# Antibody mutations against a YkgJ family cysteine cluster protein

A glutamate on a surface loop is the most distinctive residue of this site on a bacterial YkgJ family cysteine cluster protein. It sits beside a tryptophan and an isoleucine, and loops from both chains of the starting antibody Fv converged on it. The structures were predicted and every binding outcome was inferred from them, with nothing measured.

Target sequence: MTDLEFEELCIRCGGCCGSFDGNPCEHLRRDEKGLCYCAIYENRFGWHKTVSRRELECVPIIEKLTEEWIGEHVCAYKRKFEKN

Starting Fv: VH: QVQLQQPGAELVKPGASVKLSCKASGYTFTYYFLHWVKQRPGRGLEWIGRIEPYYDEPAYNEKFKSKATLQVDKPSSTAYMQLSSLTSEDSAVYYCARGGSGRRDSAAYWGQGTTLTVSS VL: QAVVTQESALTTSPGETVTLTCRSSTGARFILRSANWVQEKPDHLFTGLIGGRNYKNPGVPARFSGSLIGDKAALTITGGQTEDEAIYFCALREIFGRVFGGGTKLTVL

Modelled complex:
Amino acid sequence: MTDLEFEELCIRCGGCCGSFDGNPCEHLRRDEKGLCYCAIYENRFGWHKTVSRRELECVPIIEKLTEEWIGEHVCAYKRKFEKN
Amino acid sequence: QVQLQQPGAELVKPGASVKLSCKASGYTFTYYFLHWVKQRPGRGLEWIGRIEPYYDEPAYNEKFKSKATLQVDKPSSTAYMQLSSLTSEDSAVYYCARGGSGRRDSAAYWGQGTTLTVSS
Amino acid sequence: QAVVTQESALTTSPGETVTLTCRSSTGARFILRSANWVQEKPDHLFTGLIGGRNYKNPGVPARFSGSLIGDKAALTITGGQTEDEAIYFCALREIFGRVFGGGTKLTVL
Repeated sequence: MTDLEFEELCIRCGGCCGSFDGNPCEHLRRDEKGLCYCAIYENRFGWHKTVSRRELECVPIIEKLTEEWIGEHVCAYKRKFEKN
Repeated sequence: QVQLQQPGAELVKPGASVKLSCKASGYTFTYYFLHWVKQRPGRGLEWIGRIEPYYDEPAYNEKFKSKATLQVDKPSSTAYMQLSSLTSEDSAVYYCARGGSGRRDSAAYWGQGTTLTVSS
Repeated sequence: QAVVTQESALTTSPGETVTLTCRSSTGARFILRSANWVQEKPDHLFTGLIGGRNYKNPGVPARFSGSLIGDKAALTITGGQTEDEAIYFCALREIFGRVFGGGTKLTVL
């Protein structure tokens, strides 16, 4: 699978950026369709604050797949690696 | 202060079912995953499964899928694990433990465990 | 089906530095983010010490630290104390679950 094919799997749910628990990354935005995106996408990697000032790290999603977050069952990447 | 309260002991007969409880306090219950772990003497720790309380989404170790059922009661901030068709192999200490939330401060907190004795 | 390997036992003395290691049979790709360290003291007192990315849990003494050494997760106790005598478990998070190591029994003379 190419890097482009992997990136295109994302449905932009924003769960790994905290979209489902009311305390998202401060850079998380929604477009007109309600899909999540990062306001600093080209510079997104690293430690960031949430809207309540807790810390969240943005890394390539492949490195985050063993972590837990609220709403992870919606994540296209997690679902791709689900056993069934 | 985060606390996970579990009953100290349960005594049950082979073939029965038991429902073990884990009452959470000191944090927002639905923002963190909750895990269940089995410990037998000399056998180390076995992961049973976890539940995402906000969405009632359980996931299980394949070994325990037919043995354990995970549930939550959100209003009481209480997680439950039901164990069915009990045998002597189910005699163990069972812990609940708070899992992740997707944040740096996702510290693990453990209950003190429930000692389950399955006795004929 | 990962197997998590830890030293079965280690011995140290008060004031000495000791390092416990944790290796996955499936390799080290996720170990930085997935490895967690838990302390067990009598009677069944479990305390989470180190989370993913070597995050030290609140209230854990400064002498405890997590790191990577090659392809292994490591727990280092710098200046160990007699109260650190315990069993230390490494837990690896996987995409679909968790796997525990066998635990390291640490004896402090």

Heavy- and light-chain residues carry the prefixes H: and L:, and target residues carry none. Numbering is sequential along each chain. Each design was compared with the reference, the best binder up to that point, beginning with the starting Fv.

## Design 1

The predicted affinity of the H:R103E, L:R33K, L:R93T variant sank below the reference's. In CDR-H3, H:Arg103 had formed a salt bridge with Asp21, hydrogen-bonded to the Asn23 backbone and lain against Thr50, Arg54 and Leu56. Glutamate lost all of this and sat near Glu57 and Glu67, where repulsion is likely. The light-chain arginines had only grazed the target, so the heavy-chain charge reversal was the likeliest cause.

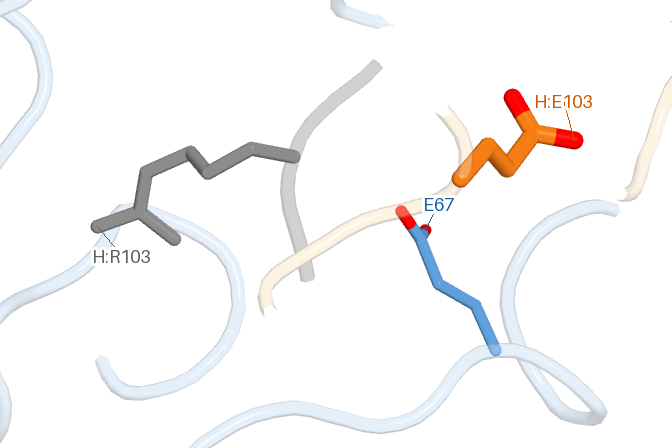
H:R103E near Glu67, with the old binder laid onto the new pose, the old side chain gray, the new one orange and the target's residues blue. Here and below, any dashes link polar atoms that lie close in one sampled model; some don't hold up in repeat predictions, and the text doesn't count them.

## Design 2

Set against the reference, the H:Y55P, L:R29I, L:R93N variant was inferior in predicted binding. No reliable complex emerged. The CDR-H2 ring of H:Tyr55 had covered Phe20, Ile70, Gly71 and His73, while the light-chain positions had contributed little. Proline offers less surface and constrains the backbone, which may explain the result.

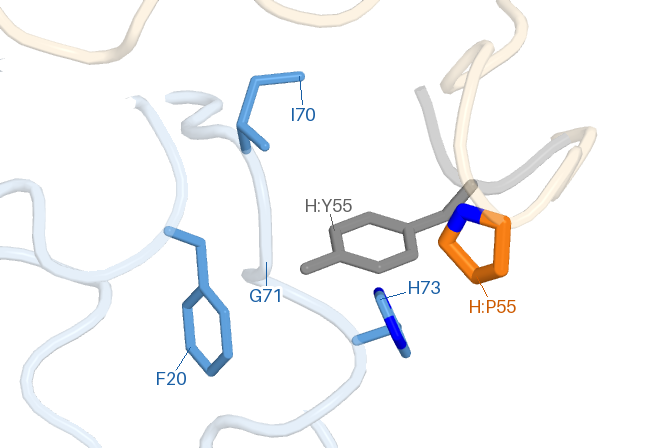
H:Y55P with Phe20, Ile70, Gly71 and His73.

## Design 3

H:F33L, H:Y55F, L:R29D and L:R93K together made predicted binding no different, and were not kept. H:Phe55 covered the same patch as tyrosine, suggesting that the hydroxyl was dispensable. In CDR-H1, H:Leu33 still lay against Glu68 and Trp69 and traded Glu72 for Ile70. L:Lys93 paired with Glu82 but approached the positive Lys78, and L:Asp29 stayed clear of the target.

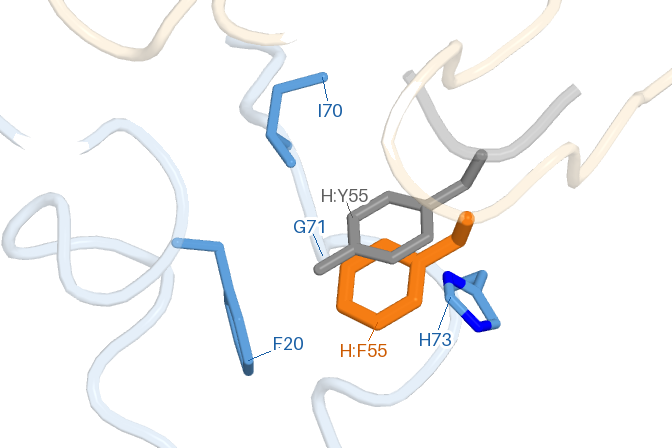
H:Y55F with Phe20, Ile70, Gly71 and His73.

## Design 4

With H:R104N, L:R33Q and L:R98Q, the modelled complex formed about as readily, so the reference stood. H:Asn104 kept the contact with Trp47 but lost arginine's salt bridge and backbone hydrogen bond to Glu55. In CDR-L3, L:Gln98 gave up a salt bridge with Glu68, while L:Gln33 shed only marginal contacts. These ion pairs were apparently expendable, perhaps because water can readily replace them.

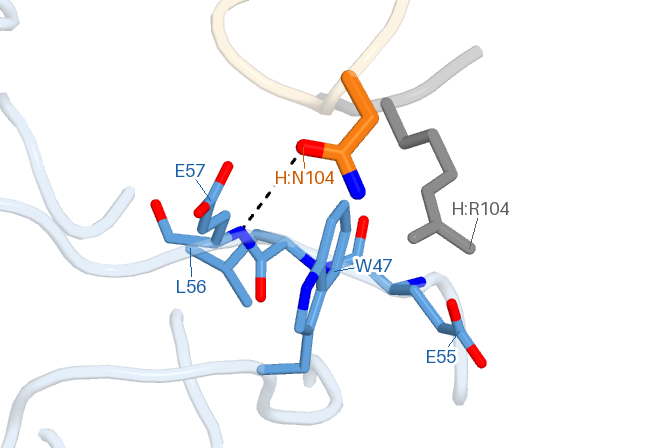
H:R104N with Trp47, Glu55, Leu56 and Glu57.

## Design 5

In this binder, H:Y54W, L:F30Q, L:R53H and L:I95Y sharply reduced predicted binding. The variant could not be placed with confidence. H:Tyr54 had rested on Ile70, L:Phe30 on Thr66, and L:Ile95 on Leu65 and Phe81, while L:Arg53 in CDR-L2 had paired with Glu57. Bulkier rings, lost nonpolar surface or the missing charge could each have contributed.

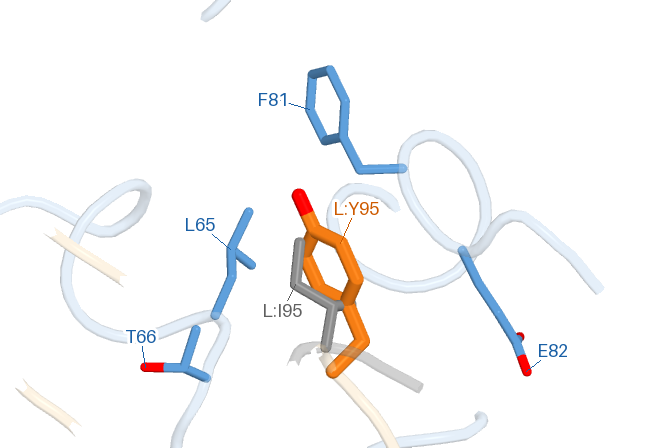
L:I95Y with Leu65, Thr66, Phe81 and Glu82.

## Design 6

The H:H35K, H:R50P, L:F30I, L:F96E variant seemed, in the prediction, to bind far less strongly than the reference. No dependable pose was found. H:His35 had hydrogen-bonded to Glu68, and H:Arg50 had bridged Glu68 and Glu72, so the central glutamate's partners changed together. L:F96E also put an acid where a ring had met Glu82, and L:F30I reshaped the Thr66 contact.

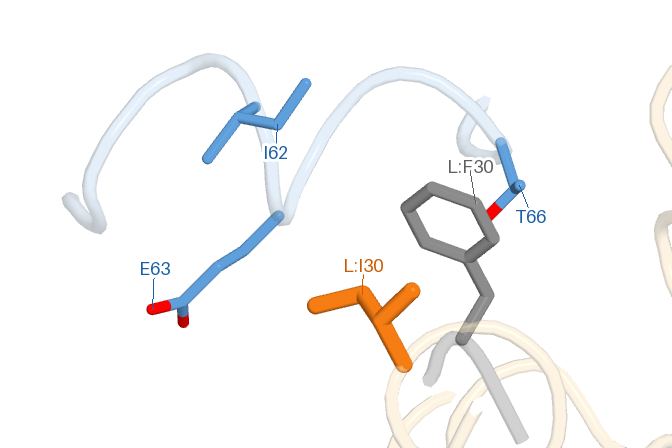
L:F30I with Ile62, Glu63 and Thr66, the variant laid onto the reference pose.

## Design 7

The computed affinity of the H:G100H, H:R103L, L:R29L, L:R53N variant fell far below the reference's. Its placement was uncertain. Leucine cannot supply the side-chain bonds that H:Arg103 had made to Asp21 and Asn23, and L:Asn53 lacks the charge that had matched Glu57. Histidine may also have crowded the spot where the H:Gly100 backbone bonded to Glu68. L:Arg29 had made no lasting contact.

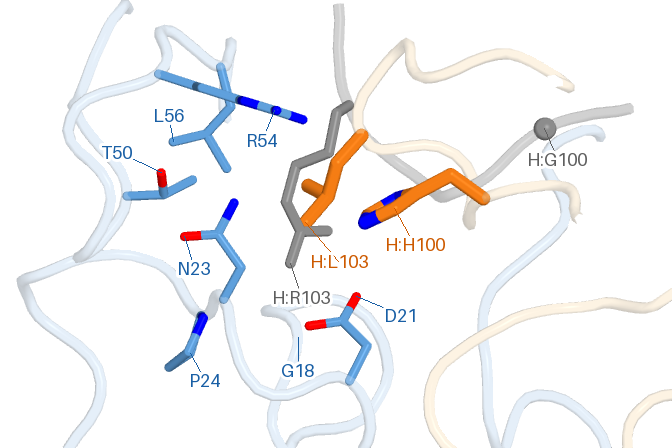
H:R103L and H:G100H with Asp21, Asn23, Thr50, Arg54 and Leu56.

## Design 8

Compared with the reference, H:G99L, L:R33M and L:R53H gave inferior predicted binding. L:His53 lost the Glu57 salt bridge and merely brushed Glu67. Neither H:Leu99 nor L:Met33 engaged the target. Hydrogen bonds from H:Gly100 to Glu68 and from H:Tyr32 and H:Ser101 to Arg54 also vanished, so the leucine may have disturbed the base of CDR-H3.

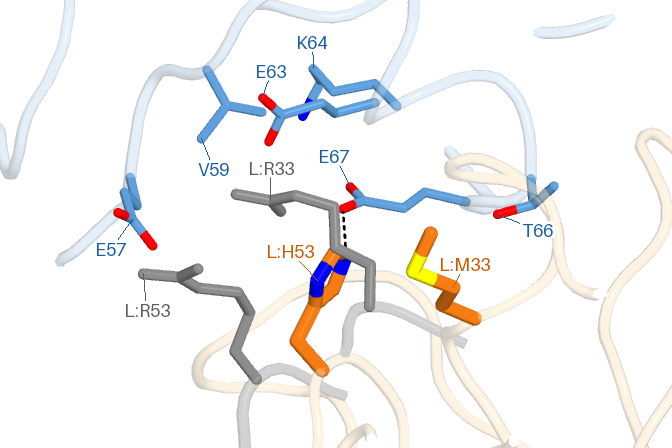
L:R53H and L:R33M with Glu57, Val59, Glu63 and Glu67.

## Design 9

H:G99D, H:G102L and H:D105N, all in CDR-H3, made predicted binding much weaker. No convincing complex was obtained. H:Asp105 had formed a salt bridge with Arg54, which neutral asparagine cannot do, and H:G99D introduced an acid at a position beside Glu68. H:Gly102 had bonded to Glu68 backbone to backbone, but the leucine's own effect could not be separated.

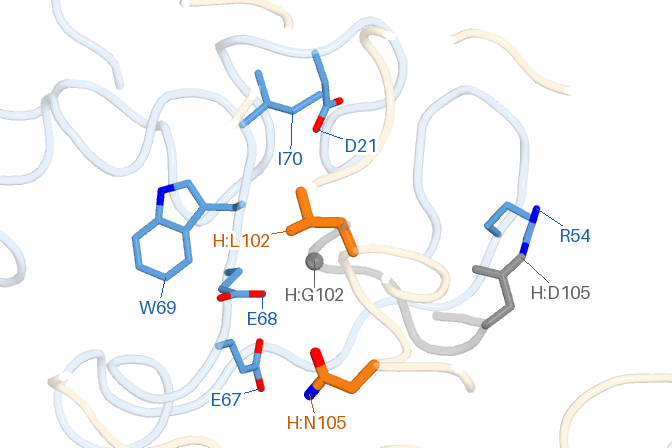
H:G102L and H:D105N with Asp21, Arg54, Glu68 and Trp69.

## Design 10

With H:F33W, H:E52Y and L:S34V, the modelled complex formed far less readily. The pose was unreliable. H:Phe33 had fitted against Glu68, Trp69 and Glu72, and H:Glu52 had touched Ile70 and bonded to the Gly71 backbone. Enlarging both may have overcrowded this stretch of the target loop. L:Ser34 had only skimmed Thr66.

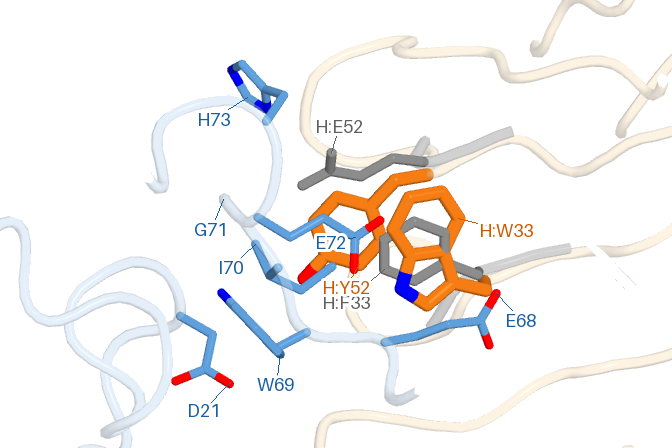
H:F33W and H:E52Y with Glu68, Trp69, Ile70 and Gly71, the variant laid onto the reference pose.

## Design 11

H:Y55F, H:S101N and L:L32G boosted predicted binding, and this design became the reference. H:Phe55 preserved the ring's contacts. H:Asn101 gave up serine's hydrogen bond to Arg54 and, like L:Gly32 in CDR-L1, touched the target only lightly. These direct contacts did not explain the gain. The loops may have resettled, since L:Arg93 now reached Glu72 and the Glu67 backbone, though it also neared Lys78.

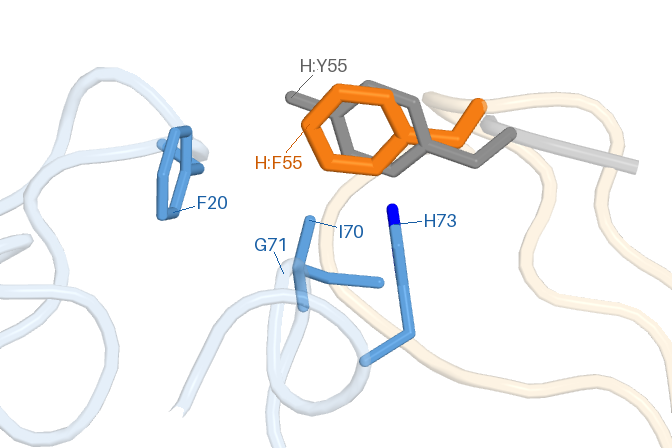
H:Y55F with Phe20, Ile70, Gly71 and His73.

## Design 12

The H:F33L, H:G100N, L:N57Q, L:R93G variant appeared to bind the modelled target more strongly than the reference, and replaced it. H:Leu33 kept Glu68, Trp69 and Ile70 while releasing Glu72, and the H:Asn100 backbone restored a hydrogen bond to Glu68. L:Gln57 remained off the interface. L:Gly93 surrendered salt bridges to Glu72 and Glu82, but also removed a positive charge near Lys78. No mutation could be credited alone.

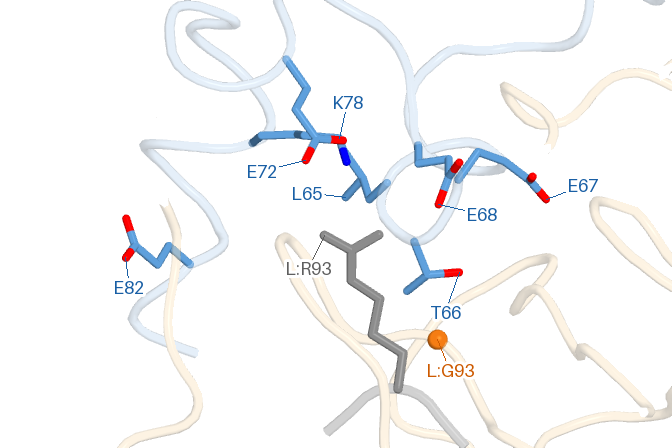
L:R93G with Thr66, Glu67, Glu72, Lys78 and Glu82.

## Design 13

The predicted affinity of the H:E52D, H:Y54F, H:E57K, H:G102I variant rose above the reference's, and all four mutations were carried forward. Where glycine had made little contact, H:Ile102 nestled against Cys17, Leu56 and Trp69, plausibly burying nonpolar surface. The shorter H:Asp52 kept the Gly71 backbone bond and lost those to His73, but no longer sat near the negative Glu72. H:Phe54 settled on Ile70, H:Lys57 stayed against His73, and H:Arg50 regained a salt bridge with Glu68 that had lapsed in Design 12.

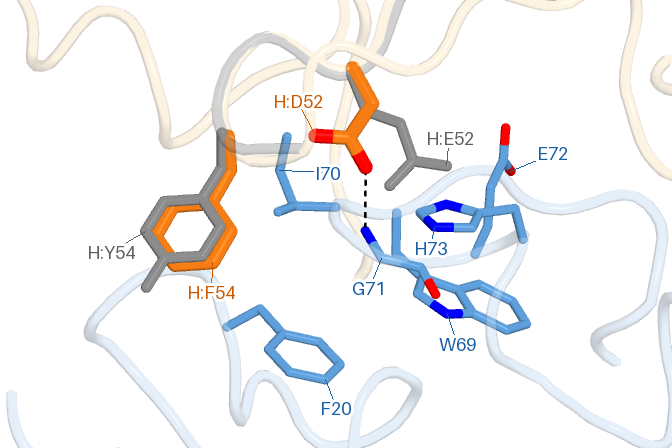
H:E52D and H:Y54F with Ile70, Gly71, Glu72 and His73.

## Design 14

Against the new reference, the H:Y31H, H:L33Q, H:D105Y, L:G32R variant was far inferior in predicted binding. It had no trustworthy pose. Polar glutamine replaced the leucine against Trp69 and Ile70, and tyrosine removed the charge paired with Arg54; either could have been costly. The ring that had lain on Asp21 and Gly22 also shrank, and L:Arg32 added bulk at a position near Glu63 and Lys64.

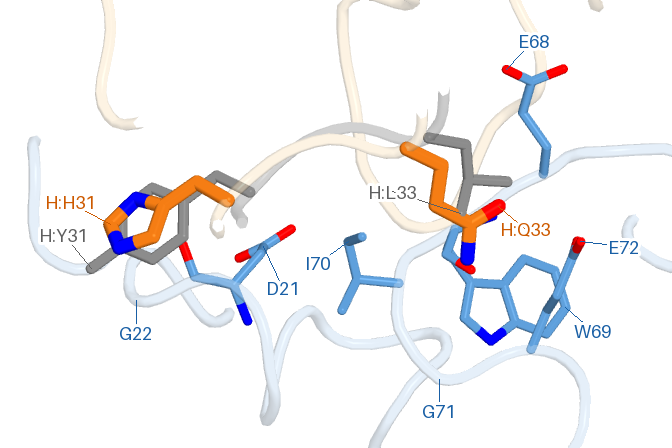
H:L33Q and H:Y31H with Asp21, Gly22, Trp69 and Ile70, the variant laid onto the reference pose.

## Design 15

H:Y31G, H:I102L and H:R103Y left predicted binding about the same, and were not retained. H:Leu102 still met Leu56 and Trp69, with Cys16 in place of Cys17. H:Tyr103 replaced the Asp21 salt bridge with a hydrogen bond, kept the Asn23 backbone bond and spread across Thr50, Arg54 and Leu56. Reach and hydrogen-bond donation therefore seemed to matter more there than charge. H:Gly31 lost most of tyrosine's contact without an evident net cost.

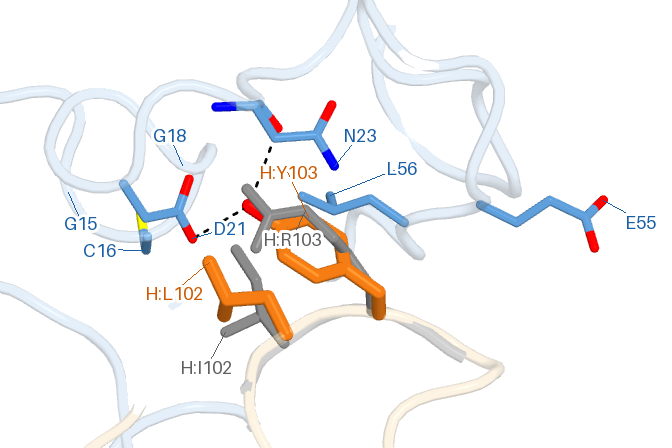
H:R103Y and H:I102L with Cys16, Asp21, Asn23 and Leu56.

## Design 16

With H:Y32R, H:L33W and H:H35K, the complex was predicted to form much less readily. Some contacts looked favorable: H:Trp33 added Glu72 and a bond to the Trp69 backbone, and H:Lys35 formed a salt bridge with Glu68. However, H:Arg32 put a positive charge near Arg54, and CDR-H3 lost backbone bonds to Glu68 and Glu55 and its Trp47 contact. Repulsion and crowding may have outweighed the additions.

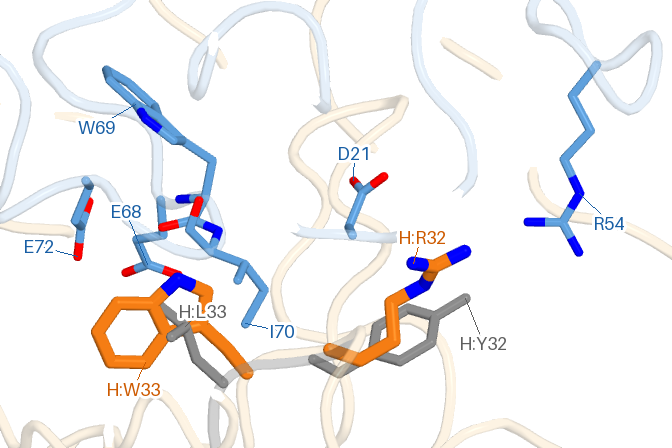
H:L33W and H:Y32R with Arg54, Glu68, Trp69 and Glu72.

## Design 17

In this binder, H:L33F, H:F54Y, H:I102G and L:E94G greatly reduced computed binding. The heavy-chain mutations restored starting residues. H:Phe33 and H:Tyr54 kept their predecessors' contacts, and L:Gly94, like the glutamate, was marginal. H:Gly102, however, vacated the Cys17, Leu56 and Trp69 patch. The pose shifted, and H:His35 and H:Asn100 lost their bonds to Glu68. This supported a role for the isoleucine without isolating it.

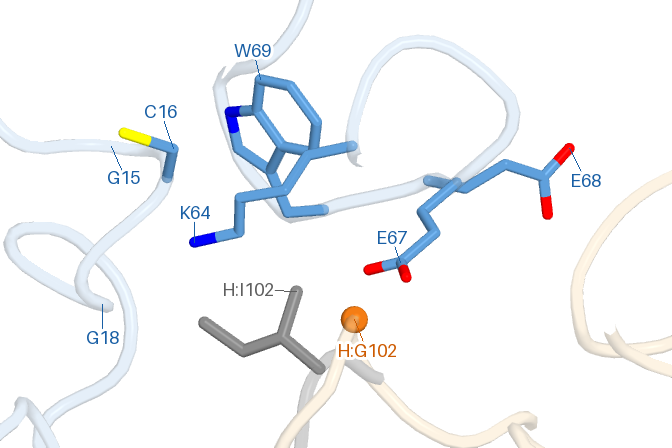
H:I102G with Cys16, Glu67, Glu68 and Trp69.

## Design 18

The prediction suggested that the H:L33H, H:R50P, H:D52G, L:R53S variant bound far less strongly than the reference. H:Pro50 lost the salt bridges to Glu68 and Glu72, L:Ser53 lost those to Glu57 and Glu67, and H:Gly52 lost the Gly71 bond. The binder moved, with H:His33 bonding to Asp21 and leaving Glu68 and Trp69. Removing so many polar anchors probably unseated it.

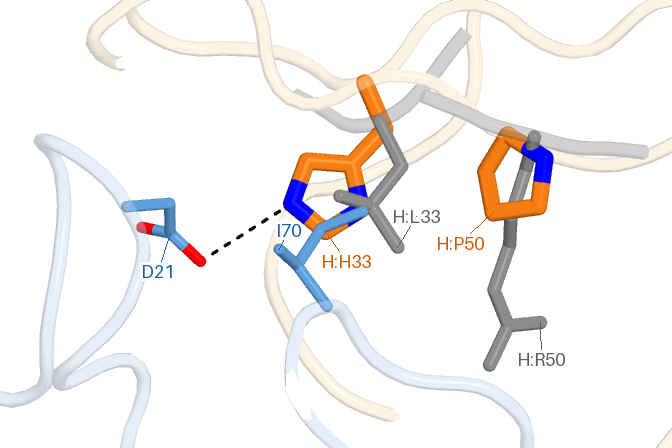
H:L33H and H:R50P with Asp21 and Ile70, the old binder laid onto the new pose.

## The final design

Design 13 was the best overall, with a confidently modelled interface and far better predicted binding than the start. It carried H:F33L, H:E52D, H:Y54F, H:Y55F, H:E57K, H:G100N, H:S101N, H:G102I, L:L32G, L:N57Q and L:R93G.

Final Fv: VH: QVQLQQPGAELVKPGASVKLSCKASGYTFTYYLLHWVKQRPGRGLEWIGRIDPFFDKPAYNEKFKSKATLQVDKPSSTAYMQLSSLTSEDSAVYYCARGNNIRRDSAAYWGQGTTLTVSS VL: QAVVTQESALTTSPGETVTLTCRSSTGARFIGRSANWVQEKPDHLFTGLIGGRNYKQPGVPARFSGSLIGDKAALTITGGQTEDEAIYFCALGEIFGRVFGGGTKLTVL

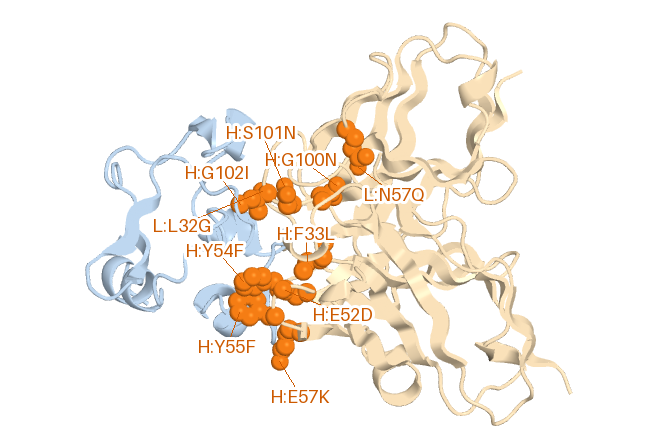
The whole final complex, with the target pale blue, the binder pale orange and side chains that differ from the start as orange spheres.

## What this target wants from a binder

Because mutations always came in groups, these preferences are inferences. The predictions favored a polar anchor on Glu68, from H:His35, H:Arg50 and the CDR-H3 backbone, with nonpolar contacts around it. Those came from leucine or phenylalanine at H:33, isoleucine or leucine at H:102 against Leu56 and Trp69, and phenylalanine or tyrosine at H:54 and H:55 near Ile70 and Phe20. A short acid at H:52 suited the Gly71 backbone, and L:Ile95 and L:Phe96 lay along the target helix around Lys78 and Glu82.

Farther out, the predictions favored a long hydrogen-bond donor, arginine or tyrosine, at H:103 facing Asp21, along with aspartate at H:105 facing Arg54 and arginine at L:53 facing Glu57 and Glu67. The salt bridges from H:104, L:93 and L:98 appeared dispensable.

They disfavored designs with proline at H:50 or H:55, tryptophan or a polar residue at H:33, lysine at H:35, or larger residues at H:99. An acid at H:103 and a base at H:32, each of which ended up facing its own charge on the target, also accompanied weaker predicted binding.